# Nanobody designs against an Emticicia LytTR regulator

The target was a LytTR family transcriptional regulator from Emticicia, possibly a single domain of it.

Target sequence: MNANFNIKNDNLVRVGGHKKFNPSIIVLMEADINYTKVHLNSGKVIYVATNLKKLEERLATNVSFFRSHRSFIINLNHVINTCGEDTIQLANNKTVLVARRRKEALVQKLACLKMAV

Starting nanobody, numbered sequentially: QVQLVESGGGVVQPGRSLRLSCAASGSPLLTLTIGWYRQAPGKQRELVASIAALDGSINYADSVKGRFTISRDNSKNTMYLQMNSLKPEDTAVYYCYAVVLVQLGPFSIRRESYWGQGTQVTVSS

Predicted structure:
């Protein structure tokens, strides 16, 4: 049986201090002056002192997270659609910018990670 | 294009177990965010458990943690929900659910979702 596939601590993301979250509940992380806002799918916002550069480094092996902009790391599992030429709609009515230089990388990453029939 | 077929529902006594299956076609399960929702009479549909496509992370509703286990078998393209220690409040129609991102153009992406028809689970003495 599969009771041992580690549903408890498997793939938790450390966002700051002792705070760890299941990646599936993180919608996006947003720079806010000296802090990072971690937006959860519940609508709750957690503030952490860890900056986006360090968070991006911690998440380098997690294929779901993408640095879309200097101010944003997004969770691709929560993407709803693209809006206009430079924005993405995420869960909980969040919209974020995708920097011009990141657009092609985002599209390529999504194409590599999923296949539509 | 994605089709989902649930099975395994039924009537069981409290404290017993039941295993639901969701067979998928039209796309490999590993490329889909997949999960189970349930809807009790007169209530809104609620998430029970999910497996995210991209990183395989699993999430459970608080009401089922420790009792229910979601899993998938990629060789059979089938997702499962093992439901242990069933309670009357688990009575609901259970729906298999899948999400895929569809690329419509160079920078044009749309999330598409698919639902099964549902399978009834009734927990009563």
């Amino acid at each position: 049986m599969n009771a041992n596939f580690n549903i408890k601590n498997d793939n938790l993301v450390r966002v700051g201090g002792h705070k760890k979250f299941n990646p599936s509940i993180i919608v996006l992380m947003e720079a806010d002056i000296n802090y990072t806002k971690v937006h959860l799918n519940s609508g709750k916002v957690i503030y952490v002192a860890t900056n986006l550069k360090k968070l991006e480094e911690r998440l380098a092996t997690n294929v779901s997270f993408f640095r879309s902009h200097r101010s944003f790391i997004i969770n691709l599992n929560h993407v709803i659609n693209t809006c206009g030429e430079d924005t993405i709609q995420l869960a909980n009515n969040k919209t974020v910018l995708v920097a011009r230089r990141r657009k092609e990388a985002l599209v390529q990453k999504l194409a590599c990670l999923k296949m539509a029939v | 294009q994605v089709q989902l077929v649930e099975s395994g529902g039924g009537v069981v006594q409290p404290g017993r177990s039941l295993r639901l299956s969701c067979a998928a076609s039209g796309s490999p399960l590993l490329t889909l965010t997949i999960g189970w929702y349930r809807q009790a009479p007169g209530k809104q549909r609620e998430l029970v458990a999910s497996i995210a496509a991209l990183d395989g992370s699993i999430n459970y509703a608080d009401s089922v943690k420790g009792r229910f286990t979601i899993s998938r078998d990629n060789s059979k393209n089938t997702m499962y929900l093992q439901m242990n220690s069933l309670k009357p409040e688990d009575t609901a129609v259970y729906y298999c659910y899948a999400v895929v991102l569809v690329q419509l153009g160079p920078f044009s992406i749309r999330r598409e979702s698919y639902w099964g028809q549902g399978t009834q689970v009734t927990v009563s003495s």

All structures and effects on binding reported here came from computation, not experiment.

## 1. D55T

Asp55, in the binder's CDR2, lay against target Ser64 and hydrogen-bonded to it. In the D55T variant, predicted binding was far weaker than in the parent, the starting nanobody.

No reliable binding arrangement emerged. Threonine's short, branched side chain may fit this site poorly, but there were no contacts to confirm that. The mutation was dropped.

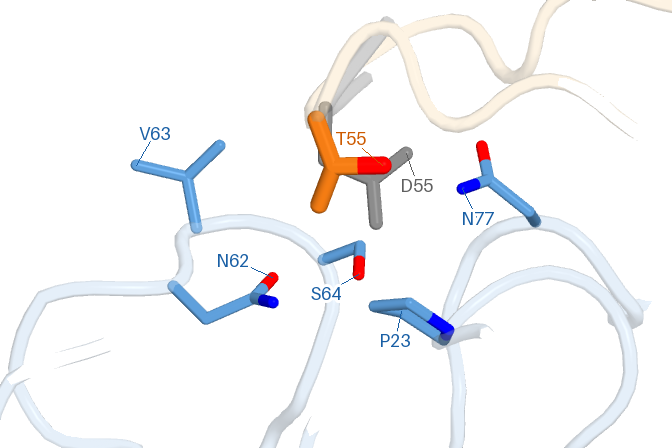
D55T, with the old side chain gray, the new one orange, and target Pro23, Asn62, Val63, Ser64 and Asn77 blue. Each close-up shows one of several predicted models, with close polar atoms joined by dashes; only those that persist from model to model count as bonds in the text.

## 2. T31I

Thr31, in CDR1, only grazed target Lys114 and Met115. T31I yielded a much tighter predicted binder and became the parent.

Ile31 itself just brushed target Met115, but the binder shifted. Its Leu29 gained a backbone-to-backbone hydrogen bond with target Met115, and its Leu30 settled against target Leu110 and Leu113. In exchange, binder Leu54 left target Leu76 and Asn77, and binder Asp55 lost its hydrogen bond. The benefit was probably indirect, arising from how CDR1 presented its leucines.

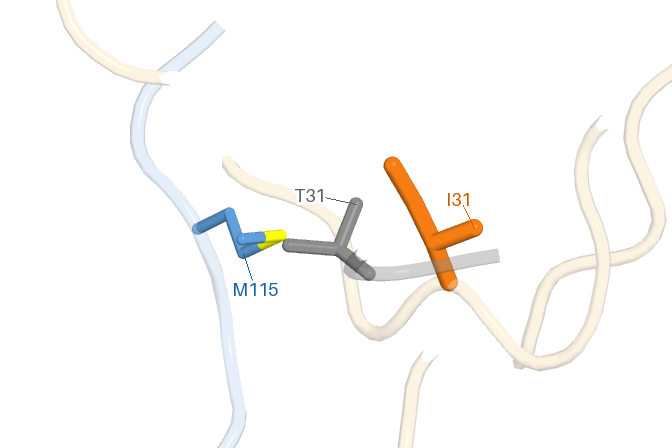
T31I beside target Met115.

## 3. R111E

Arg111, in CDR3, rested on target Ile80, paired backbones with it, and hydrogen-bonded to the backbone of target Asn77. Given R111E, binding was expected to be greatly diminished.

The variant could not be placed on the target with confidence. Glutamate is shorter, oppositely charged and unable to donate a side-chain hydrogen bond to a backbone carbonyl, which may have undone this anchor. Arg111 stayed.

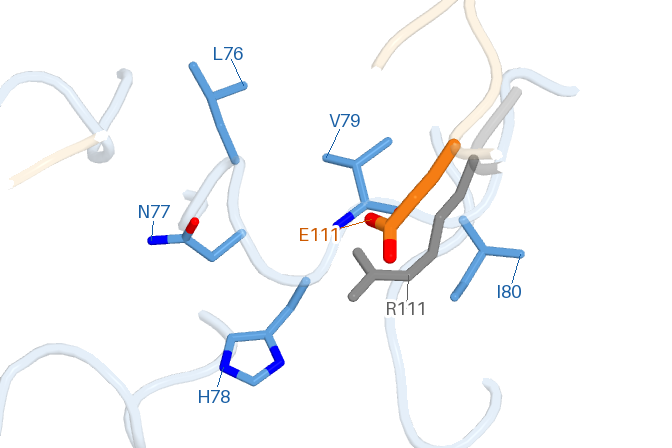
R111E laid onto the parent's pose, with target Leu76 through Ile80.

## 4. I109F

Ile109, in CDR3, contacted target Val79, Thr82 and Leu110, and its backbone hydrogen-bonded to that threonine. With I109F, modelled binding was weaker than in the parent.

Phe109 kept the other contacts but lost target Val79. The pose moved, adding packing elsewhere in CDR3 while CDR1 lost contacts with target Asn77, Leu110 and Met115. The ring was probably too bulky to fit without displacing the binder. Ile109 was retained.

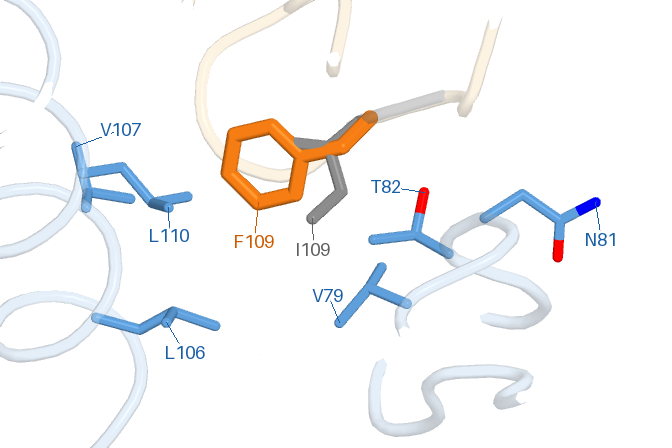
I109F among target Val79, Asn81, Thr82, Leu106, Val107 and Leu110.

## 5. L30M

Leu30, in CDR1, sat against Leu110 and Leu113 on a target helix. Applied to the parent, L30M gave a looser predicted binder.

Met30 reached the same leucines, but the pose changed, breaking the hydrogen bonds from binder Leu29 to target Met115 and binder Gln103 to target Lys114. Binder Leu32 also left target Asn77. Flexible methionine may have positioned the loop less well than compact, branched leucine. The parent was kept.

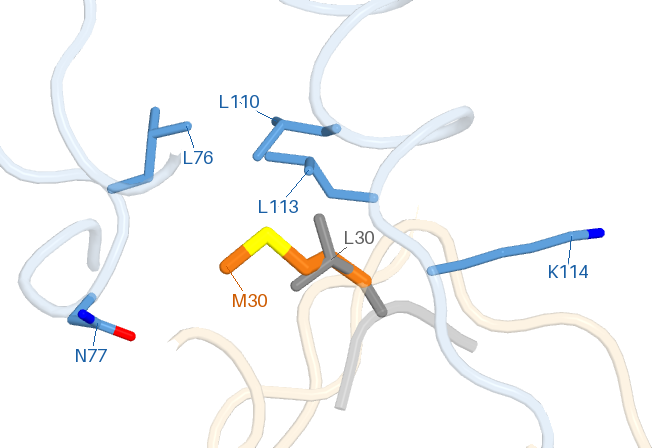
L30M with target Leu76, Asn77, Leu110, Leu113 and Lys114.

## 6. L30F

L30F replaced the same CDR1 leucine, facing target Leu110 and Leu113, with an aromatic residue. Given this mutation, the prediction was for diminished binding.

Phe30 held both leucines and added target Leu76, while binder Gln103 lost its hydrogen bond to target Lys114. Together with L30M, this suggested that leucine's shape mattered beyond its hydrophobicity. Leu30 stayed.

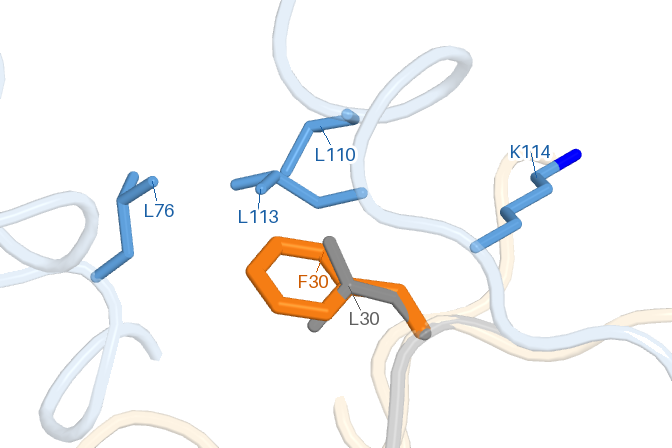
L30F with target Leu76, Leu110, Leu113 and Lys114.

## 7. S108E

Ser108, in CDR3, made only glancing contact with target Thr82. In the S108E variant, computed binding was about as strong as in the parent.

Glu108 was equally peripheral, and its charge apparently found no partner. The mutation was not carried forward.

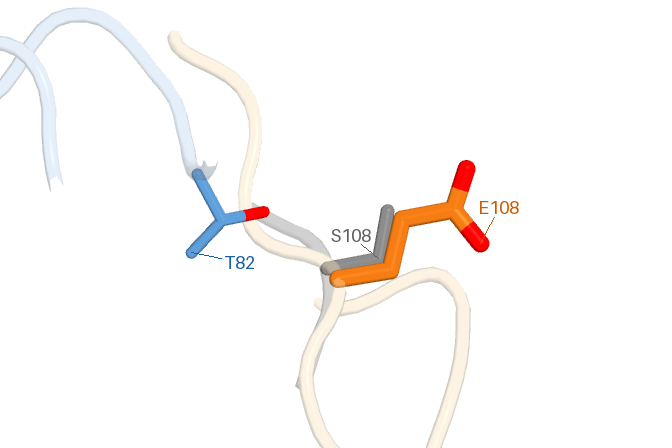
S108E beside target Thr82.

## 8. G26A

Gly26, in CDR1, lay just within reach of target Val117. G26A yielded a binder predicted to be roughly equivalent to the parent.

Ala26 had no consistent target contact. Binder Leu29, Leu30 and Gln103 lost interactions with target Met115, Leu110 and Lys114, respectively, so the contacts did not explain the neutral result. Gly26 was retained.

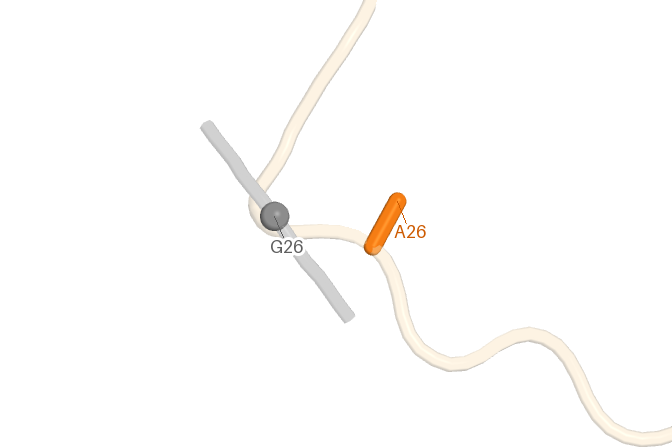
G26A, with no target residue near enough to draw.

## 9. L54N

Leu54, in CDR2, nestled against target Val63, Ser64 and Leu113. With L54N, binding was expected to fall sharply.

Asn54 touched target Asn77 instead, and the displaced binder lost contacts with target Leu110, Lys114 and Met115. A polar amide was probably a poor substitute for leucine on this largely nonpolar patch. The mutation was dropped.

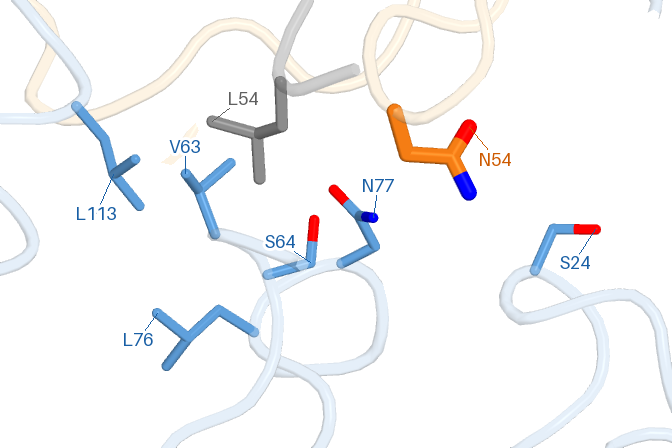
L54N among target Ser24, Val63, Ser64, Leu76, Asn77 and Leu113.

## 10. D55Y

In the T31I parent, CDR2's Asp55 no longer held any persistent target contact. The D55Y variant was predicted to bind more strongly and became the new parent.

Tyr55 lay across target Pro23, Ser24, Ser64 and Asn77, hydrogen-bonding to target Asn75 and the backbone of target Pro23. As the pose adjusted, binder Pro28, Leu29 and Ala52 engaged target Lys114, Leu110 and Phe5, respectively, while some earlier contacts around the target helix disappeared. Tyrosine's broad ring and distant hydroxyl probably reached a surface that aspartate and threonine were too short to cover.

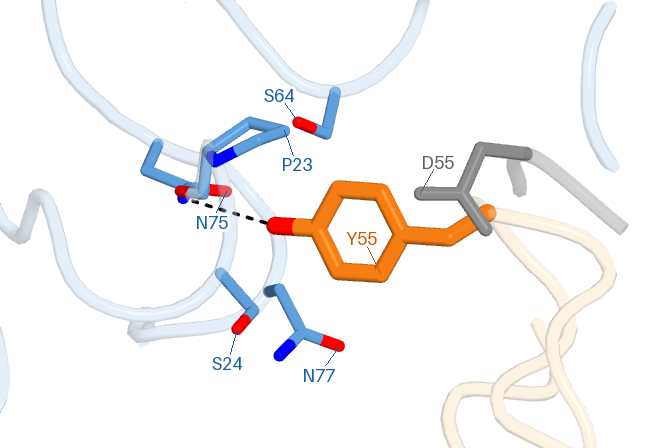
D55Y with target Pro23, Ser24, Ser64, Asn75 and Asn77.

## 11. L101F

Leu101, in CDR3, leaned on target Val79. Applied to the new parent, L101F produced a looser modelled binder.

Phe101 touched target Val79 and Leu110, but the binder moved, separating its Ala52 from target Phe5 and its Phe107 from target Glu85. Accommodating the ring may have cost more than the added contact returned. Leu101 stayed.

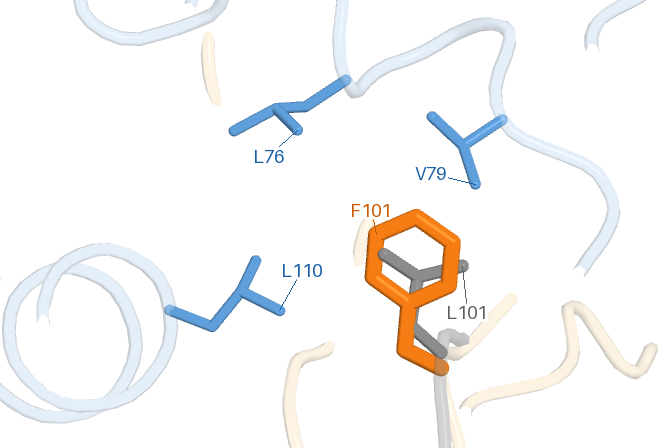
L101F with target Leu76, Val79 and Leu110.

## 12. L32N

Leu32, in CDR1, rested against target Asn77. Given L32N, predicted binding was diminished.

Asn32 hydrogen-bonded to the side chain and backbone of target Asn77. The pose shifted, adding CDR1 packing but costing binder Pro28, Ala52 and Tyr55 their respective contacts with target Lys114, Phe5 and Ser64. The new hydrogen bonds may not have repaid those losses and the cost of stripping water from an amide. The parent was kept.

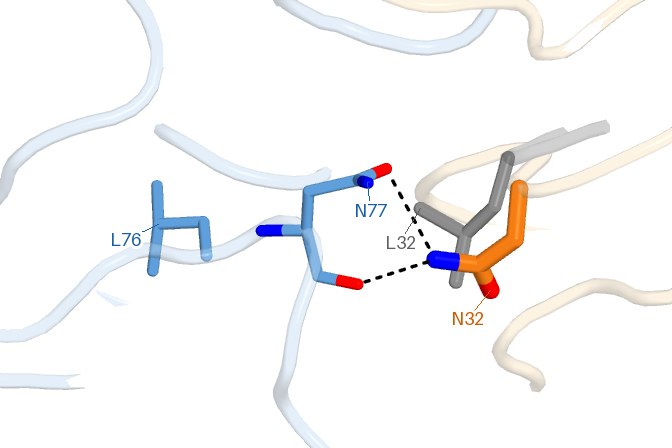
L32N beside target Leu76 and Asn77.

## 13. P28E

Pro28, in CDR1, hydrogen-bonded through its backbone to target Lys114. In the P28E variant, computed binding about matched the parent's.

Glu28 formed a salt bridge with that lysine, and packing elsewhere was both gained and lost. These changes may have cancelled, and salt bridges often add little where water competes. Pro28 was retained.

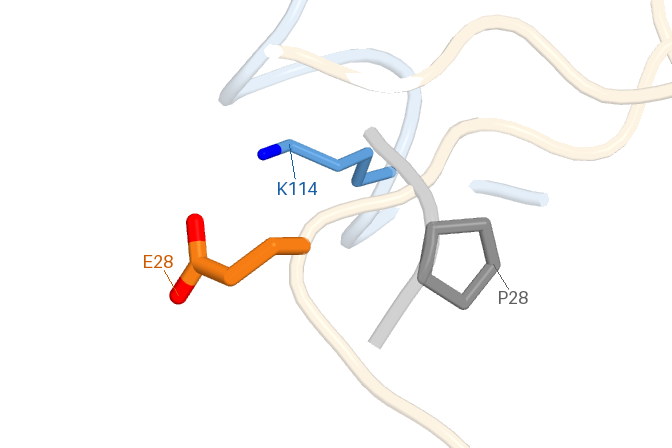
P28E beside target Lys114.

## 14. A53I

Ala53, in CDR2, skimmed target Val117. A53I gave a binder with about the same predicted affinity as the parent.

Ile53 made fuller contact with that valine, which ends the modelled target chain and may be too mobile to offer much grip. The mutation was not adopted.

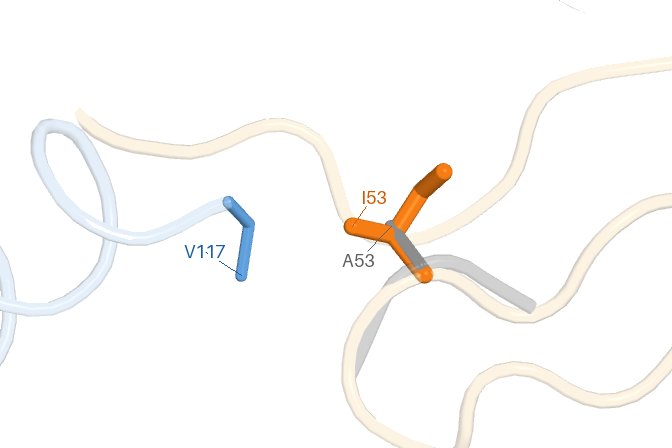
A53I beside target Val117.

## 15. P106L

Pro106, in CDR3, had only marginal contact with target Val107. Given P106L, binding was expected to be essentially unaltered.

Leu106 remained just as marginal, so its larger side chain probably buried little additional surface. Pro106 stayed.

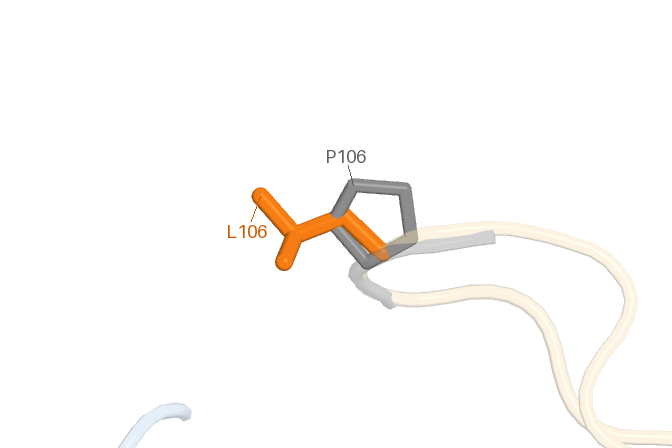
P106L, with no target residue close enough to show.

## The best design and what the target favors

The best was design 10, carrying T31I and D55Y, which was predicted to bind far better than the starting nanobody through a confidently modelled interface.

Final sequence: QVQLVESGGGVVQPGRSLRLSCAASGSPLLILTIGWYRQAPGKQRELVASIAALYGSINYADSVKGRFTISRDNSKNTMYLQMNSLKPEDTAVYYCYAVVLVQLGPFSIRRESYWGQGTQVTVSS

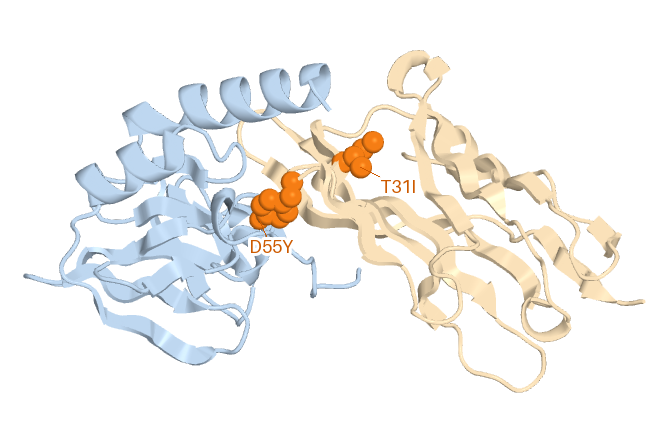
The final complex, with the target pale blue, the binder pale orange, and the T31I and D55Y side chains as orange spheres.

The predictions favor a CDR3 that pairs its backbone with the target strand at Ile80 and Thr82, using binder Arg111 and Ile109. Binder Phe107, never varied, adds packing around target Val98 and Lys103, and binder Leu101 covers target Val79. In CDR2, they favor hydrophobic Leu54 against target Leu113, and a long, hydrogen-bonding aromatic, Tyr55, reaching target Pro23 and Asn75. In CDR1, they favor leucines at 30 and 32, with Ile31 apparently helping indirectly.

The substitutions tried at binder positions 26, 28, 53, 106 and 108 made little predicted difference. The predictions argue against phenylalanine at 30, 101 or 109, methionine at 30 and asparagine at 32, and most strongly against asparagine at 54, threonine at 55 and charge reversal at 111.